Side-chain preferences of a minibinder against a Dyella DUF4189 protein

The target is a DUF4189 domain-containing protein from an unclassified Dyella bacterium, and the sequence used here may be just one domain of it. Its site consists mainly of strands and their adjoining loops, with a small contribution from a helix.

Target sequence: MRYLSRWGSIATSNTTQKMGVSFGELSQSIAQRNAMERCASPDCRIDFTYRDQCVAVAWGATYSSMSSAMTVDEASAISMKRCRKKTSDCQIVYTECSPAEQVP

Starting minibinder, 92 residues: MSLRRLIRRGDPESIAAIVRILIRALERYGRRGARRLIRRIVREFRRDREKSLNFAYQLYRGLRRRAARSRDRRIIRELMRLLREVFNEERR

In silico complex, binder last:
């Protein structure tokens, strides 16, 4: 029984405020490339990359946080804690999972 | 330029214009009116989860930038709360 890692990534732009996301990708480079393409701005950069886990993004009044963990609930708790340490009005707005794929 | 065209263009000037429209809506029509307008905006891309998330982020960042340099900070924070509430509701 074999598992293939599955990757996700988040890219953002400060000048256009665009965001690109990817998940379930076969490699880190594919996940990052797809997130960058979906961000689609010259100044896009990778903000977060994760593997075989779930990501949660919190938006607060002056700060946003991103964290990963084995479950959405755990990732969300970490992101909310980080966000609340820096700012008020924090709320989870994006979650996604990229679990390893079992192959024959 | 119509609201729909501003949403579809999504360039920085269009996002700034939408932010101004939201501020006026909250001032003139209160929370209910602003919420209704945000729902209309968020629903523009409801059939495309990636575009919906992208646009919500653009609007969130536009509001956040405006709050950092504006005396309308309280109003803009309220709009940011409404955006997150509506966006999360529409995903369900």
């Amino acid at each position: 029984m074999r598992y293939l890692s599955r990757w996700g990534s988040i890219a953002t732009s400060n000048t256009t405020q665009k965001m690109g996301v990817s998940f379930g990708e076969l490699s880190q480079s594919i996940a990052q490339r797809n997130a960058m393409e979906r961000c689609a701005s010259p100044d896009c950069r990778i903000d977060f990359t994760y593997r075989d886990q779930c990501v949660a993004v919190a938006w607060g009044a002056t700060y946003s946080s991103m964290s990963s963990a084995m479950t959405v609930d755990e990732a969300s708790a970490i992101s909310m804690k980080r966000c609340r340490k820096k700012t008020s009005d924090c709320q989870i707005v994006y979650t996604e999972c990229s679990p390893a794929e079992q192959v024959p | 330029m119509s609201l729909r065209r501003l949403i579809r263009r999504g360039d920085p000037e269009s996002i700034a214009a939408i932010v101004r429209i939201l501020i006026r809506a909250l001032e003139r029509y209160g929370r209910r009116g602003a919420r209704r307008l945000i729902r209309r905006i968020v629903r523009e891309f409801r059939r495309d989860r990636e575009k919906s998330l992208n646009f919500a982020y653009q609007l969130y960042r536009g509001l956040r930038r405006r709050a950092a340099r504006s005396r309308d900070r309280r109003i803009i924070r309220e709009l940011m709360r409404l955006l997150r509430e509506v966006f999360n509701e529409e995903r369900r």

All structures here are models, and every effect on binding comes from a computational assessment of the interface rather than from an experiment.

The starting binder meets the target with its fourth and fifth helices. Helix 4 lies along target T16 to V21 and also reaches target R38 and the segment from W59 to Y63, while helix 5 faces target W59, A61 and the stretch from D89 to V93. Each round mutates the running best and is compared with it, and mutations are carried forward only when the variant ranks higher.

Round 1 makes Q58->T in helix 4, where the binder's glutamine hydrogen bonds to the backbone of target T16 and lies against target Q17 and K18. The variant ranks far lower, and the model cannot place it on the target with confidence. Threonine is probably too short to reach T16, and its branched side chain is less suited to a helix.

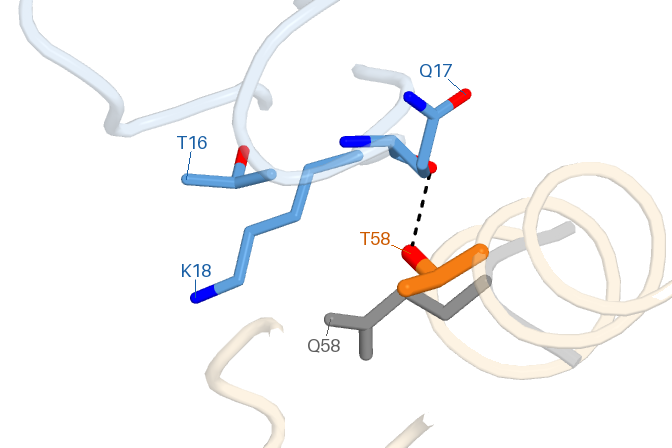
Q58->T beside target T16, Q17 and K18, with the old side chain in gray, the new one in orange and target residues in blue. Throughout, dashed lines are the polar contacts of just the one model drawn; only those that persist from model to model count as bonds in the text.

Round 2 tests Y57->H at the neighboring binder position, whose tyrosine rests among target T12, Q17, K18, M19 and W59. The mutation is predicted to improve binding and enters the running best. Histidine gives up K18, keeps the other contacts and adds a hydrogen bond to the Q17 backbone. The smaller ring seems to preserve the packing while bringing a nitrogen within reach of the target's main chain.

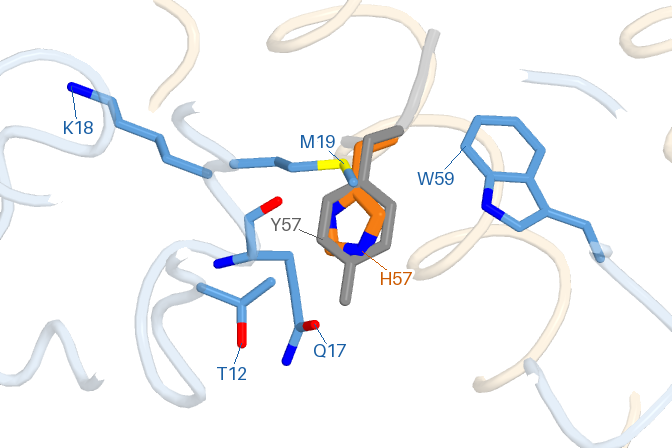
Y57->H among target T12, Q17, K18, M19 and W59.

In round 3, Y60->L replaces a helix 4 tyrosine that leans on target W59 and hydrogen bonds to target S64 and the backbone of G60. By the model, this variant is far less likely to bind. No reliable arrangement of the complex emerges, perhaps because leucine offers neither a flat ring for the tryptophan nor a hydroxyl for the polar groups beside it.

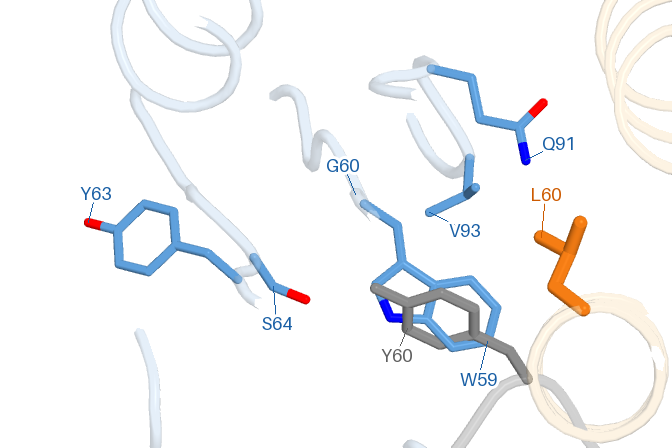
Y60->L with target W59, G60, Y63 and S64.

Round 4 introduces R61->H in helix 4, where the arginine both touches and hydrogen bonds to target Q17. The variant underperforms in silico by a wide margin. Histidine still touches Q17 but forms no hydrogen bond, and binder Y60 and R64 lose their bonds to target S64. A new salt bridge between binder R49 and target E96 apparently cannot make up for these losses.

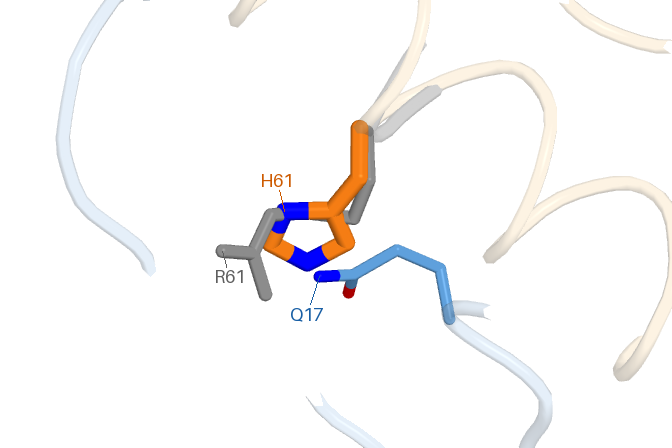
R61->H next to target Q17.

Round 5 moves to helix 2 with P12->S, at a binder proline that only grazes target T15 and T16. The change is predicted to destabilize the complex greatly, leaving the binder's placement uncertain. Such marginal contacts do not explain the result, although the rigid proline may help shape the binder itself.

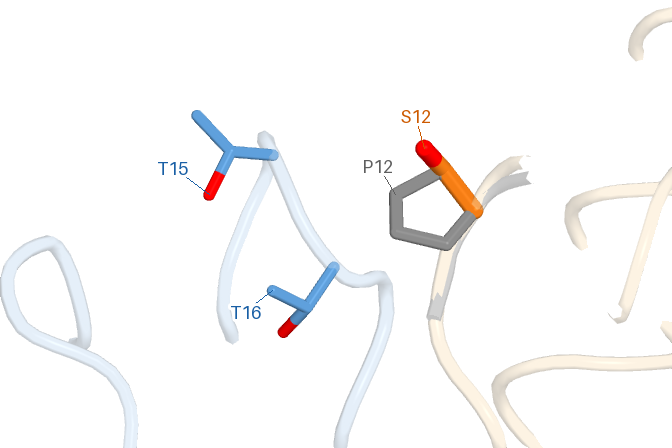
P12->S, overlaid on the earlier design's pose, near target T15 and T16.

Round 6 applies the pair R65->E/R84->E. Binder R65, in helix 4, merely brushes target N14 and Q17, whereas R84, in helix 5, hydrogen bonds to the backbones of target W59 and D89 and lies against Q91 and V93. The variant ranks far below the running best and has no dependable docked structure. Glutamate cannot donate hydrogen bonds as arginine does, which makes position 84 a plausible cause, but the two charge reversals are not tested separately.

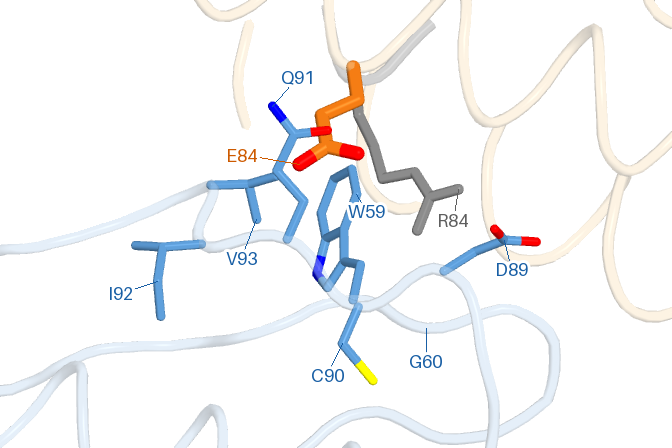
R84->E, overlaid on the earlier design's pose, with target W59, D89, Q91 and V93.

The mutation in round 7 is R64->Y, at a helix 4 arginine that contacts target A61 and T62 and hydrogen bonds to target S64. It is predicted to impair binding severely, and the model settles on no convincing complex. A stiff aromatic ring may follow this target loop less easily than a long, flexible side chain.

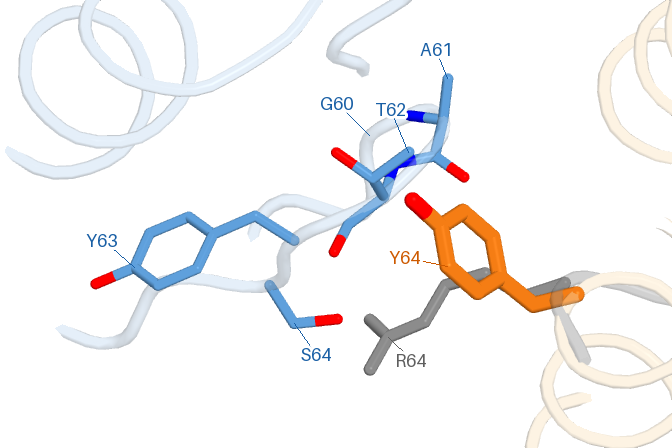
R64->Y, overlaid on the earlier design's pose, along target G60 to S64.

Round 8 makes Q58->P, replacing the binder glutamine that bonds to the target T16 backbone and touches Q17 and K18. The variant is much less likely to bind, by the model, and its position on the target is unresolved. Proline cannot supply the side-chain hydrogen bond and, lacking a backbone NH, probably distorts helix 4 as well.

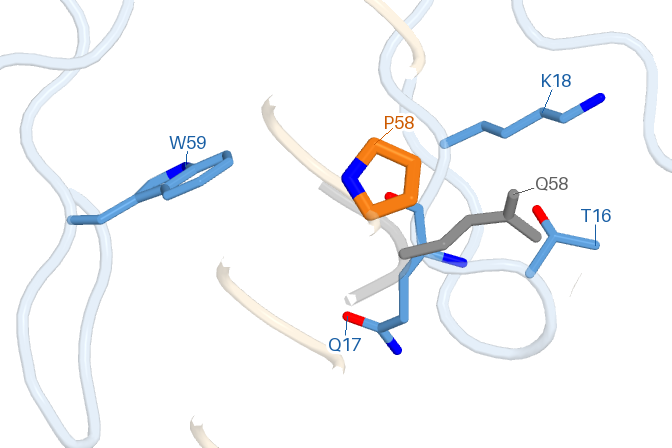
Q58->P with target T16, Q17, K18 and W59.

Round 9 tests N88->V in helix 5, where the asparagine hydrogen bonds to the backbone of target I92. This variant outperforms the running best in silico, so V88 is carried forward with H57. Valine loses the hydrogen bond and instead sits against target V93. A nonpolar contact may be worth more here than a polar bond for which water can compete.

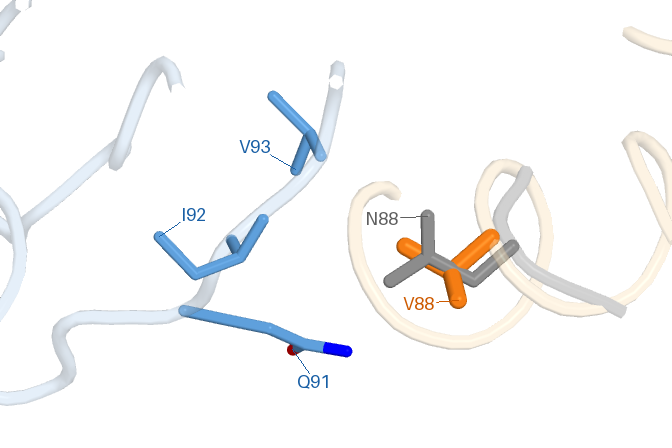
N88->V beside target Q91, I92 and V93.

In round 10, A56->R changes a helix 4 alanine whose methyl group meets target W59. A large destabilization of the complex is predicted, with no trustworthy binding geometry. The space beside the tryptophan is probably too tight for a long, charged side chain.

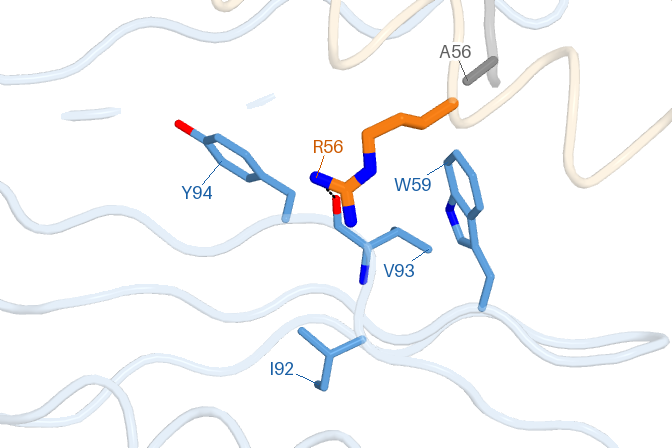
A56->R with target W59, I92, V93 and Y94.

Round 11 brings N54->L/R91->S. Binder N54, in helix 4, touches target K18 and hydrogen bonds to the M19 backbone, while binder R91, in helix 5, makes only glancing contact with target V93 and Y94. The pair ranks far lower and cannot be docked with confidence. Leucine's inability to bond to the target strand is a reasonable explanation, though a contribution from the serine cannot be excluded.

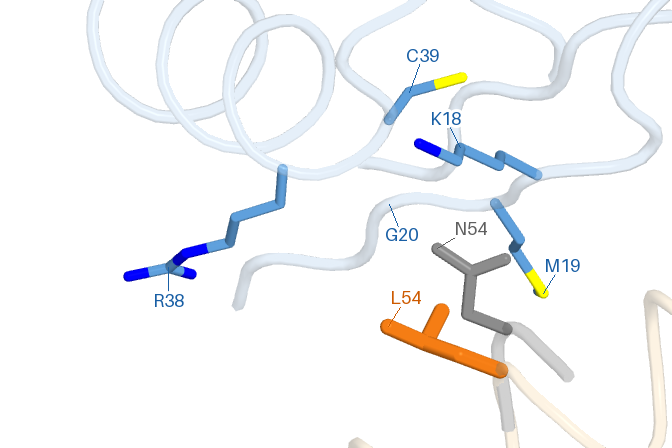
N54->L near target K18, M19, G20 and R38.

Round 12 makes Y60->M/R84->G, at two binder residues that both contact target W59. In the running best, Y60 hydrogen bonds to the target backbone at G60 and Y63, and R84 does so at W59 and D89. Predicted binding is greatly impaired, and no clear bound structure results. Neither replacement can reproduce those side-chain bonds, and glycine may also loosen helix 5, but the share of each mutation is unknown.

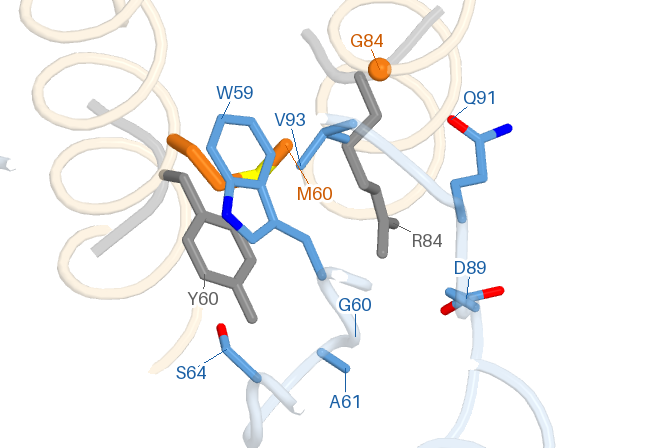
Y60->M/R84->G around target W59, G60, D89, Q91 and V93.

Round 13 applies R64->Y to the running best that now carries V88, in which the arginine touches target A61 and T62 without bonding to S64. The variant underperforms heavily in silico. Tyrosine keeps only the T62 contact, and binder Y60 loses its bond to the target Y63 backbone. Taken with round 7, this points to a poor fit of the ring against the loop more than to loss of the S64 bond.

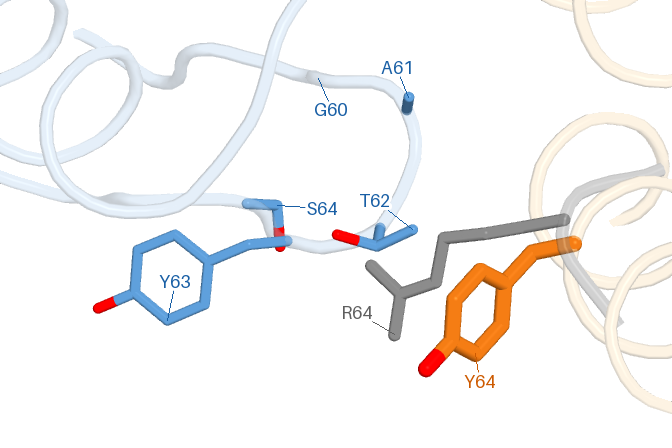
R64->Y beside target G60, A61, T62, Y63 and S64.

Round 14 tries R61->T at the binder arginine that hydrogen bonds to target Q17. The variant ranks lower. Threonine touches Q17 without that bond, binder A56 leaves target W59, and binder Y60 loses its bond to target Y63, although binder Q58 and R64 gain hydrogen bonds to the target backbone. Both replacements at position 61 thus suggest that arginine's reach matters, for engaging Q17 and perhaps for seating the helix.

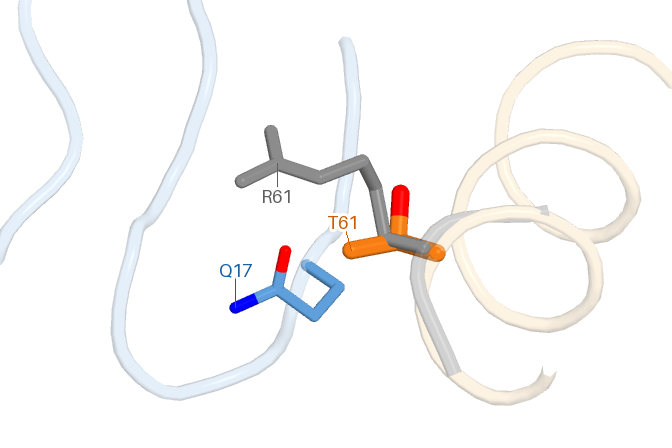
R61->T next to target Q17.

In round 15, Q58->H puts a ring in place of the binder amide that bonds to the target T16 backbone beside Q17 and K18. The model finds binding far less likely and gives no reliable placement. Histidine can form hydrogen bonds, so its poor showing alongside threonine and proline suggests a need for glutamine's particular length and flexibility.

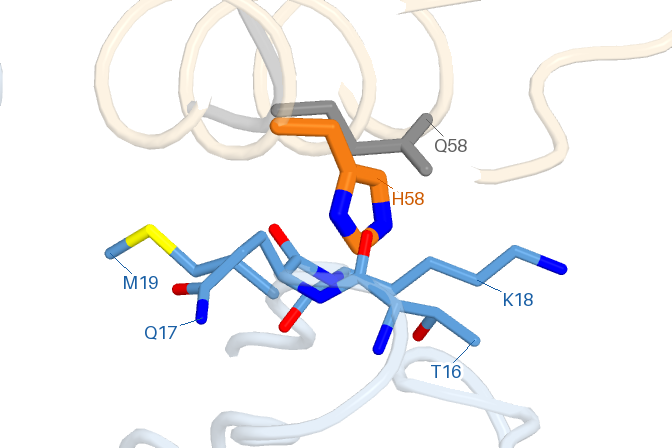
Q58->H, overlaid on the earlier design's pose, with target T16 to M19.

Round 16 makes H57->Y, restoring the starting residue where histidine contacts target T12, Q17, M19 and W59 and bonds to the Q17 backbone. The reversal is predicted to destabilize the complex, and histidine stays. Tyrosine regains target K18 but loses the backbone bond, supporting the inference from round 2 that this bond counts for more than the extra packing.

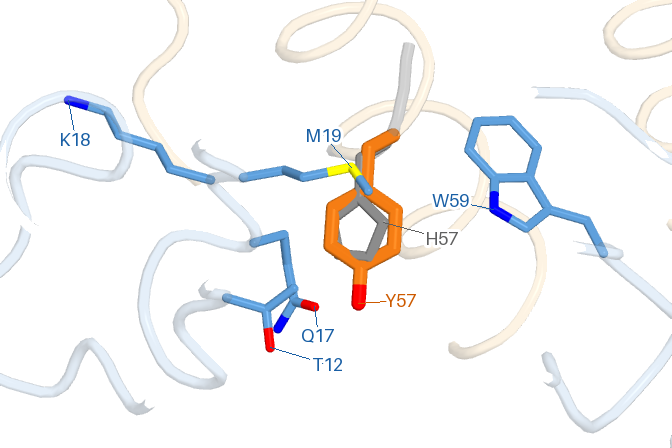
H57->Y among target T12, Q17, K18, M19 and W59.

Round 17 introduces E50->Q/N54->S in helix 4. Binder E50 forms a salt bridge with target R38, and binder N54 touches target K18 and bonds to the M19 backbone. Together the mutations are predicted to stabilize the complex, and both are kept. Q50 remains against R38 without the salt bridge, touches target G20 and hydrogen bonds to the backbones of M19 and V21. S54 retains the M19 bond and shifts its packing from K18 to M19. Glutamine's amide, both donor and acceptor, may suit the edge of this strand while the smaller serine leaves it room, but neither mutation can be credited alone.

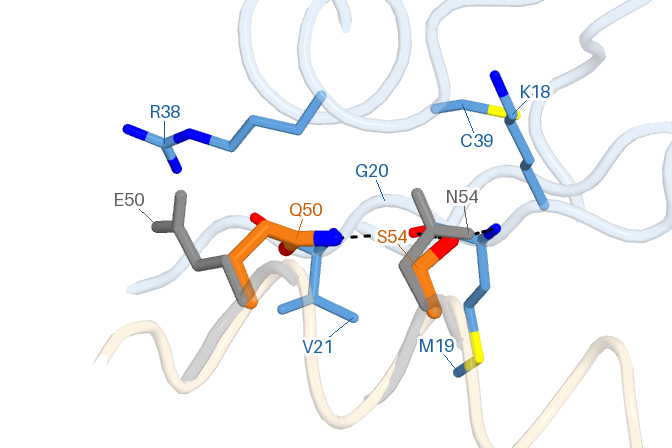
E50->Q/N54->S with target K18, M19, G20, V21 and R38.

The overall best design carries E50->Q/N54->S/Y57->H/N88->V. It ranks far higher than the starting design, and its interface is predicted with confidence.

Final sequence: MSLRRLIRRGDPESIAAIVRILIRALERYGRRGARRLIRRIVREFRRDRQKSLSFAHQLYRGLRRRAARSRDRRIIRELMRLLREVFVEERR

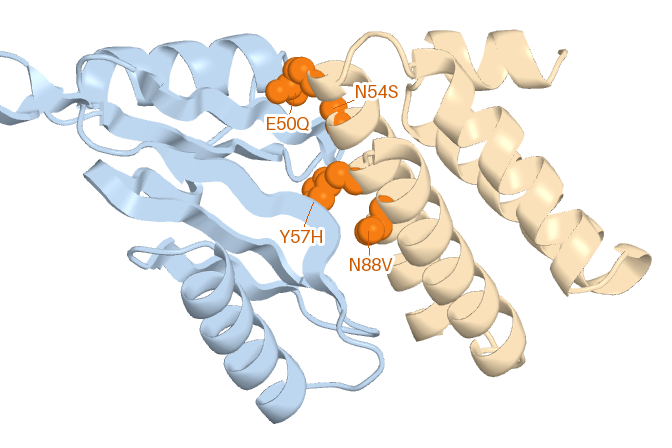
The whole final complex, with the target in pale blue, the binder in pale orange and the side chains that differ from the start as orange spheres.

Against this target, the predictions favor a binder that hydrogen bonds to exposed backbone while packing around target M19, W59 and V93. Helix 4 carries most of the interface. Along target T16 to V21, the preferred binder residues are polar ones of suitable reach: Q50 and S54 as a pair, histidine over tyrosine at 57, glutamine at 58 and arginine at 61. Binder L53, never varied, provides nonpolar contact with target M19, V21 and Y94. Around target W59 and the following loop, the model prefers a small residue at binder position 56, tyrosine's ring and hydroxyl at 60, and a flexible arginine at 64. In helix 5 it favors a nonpolar valine at 88 and probably the backbone-binding arginine at 84, which is changed only in pairs.

The predictions argue against shorter or stiffer side chains at binder positions 58 and 61, a bulky charged residue at 56, an aliphatic one at 60, tyrosine at 64 and serine in place of the binder's P12. On the weaker evidence of paired mutations, leucine at 54 and glutamate or glycine at 84 are also best avoided.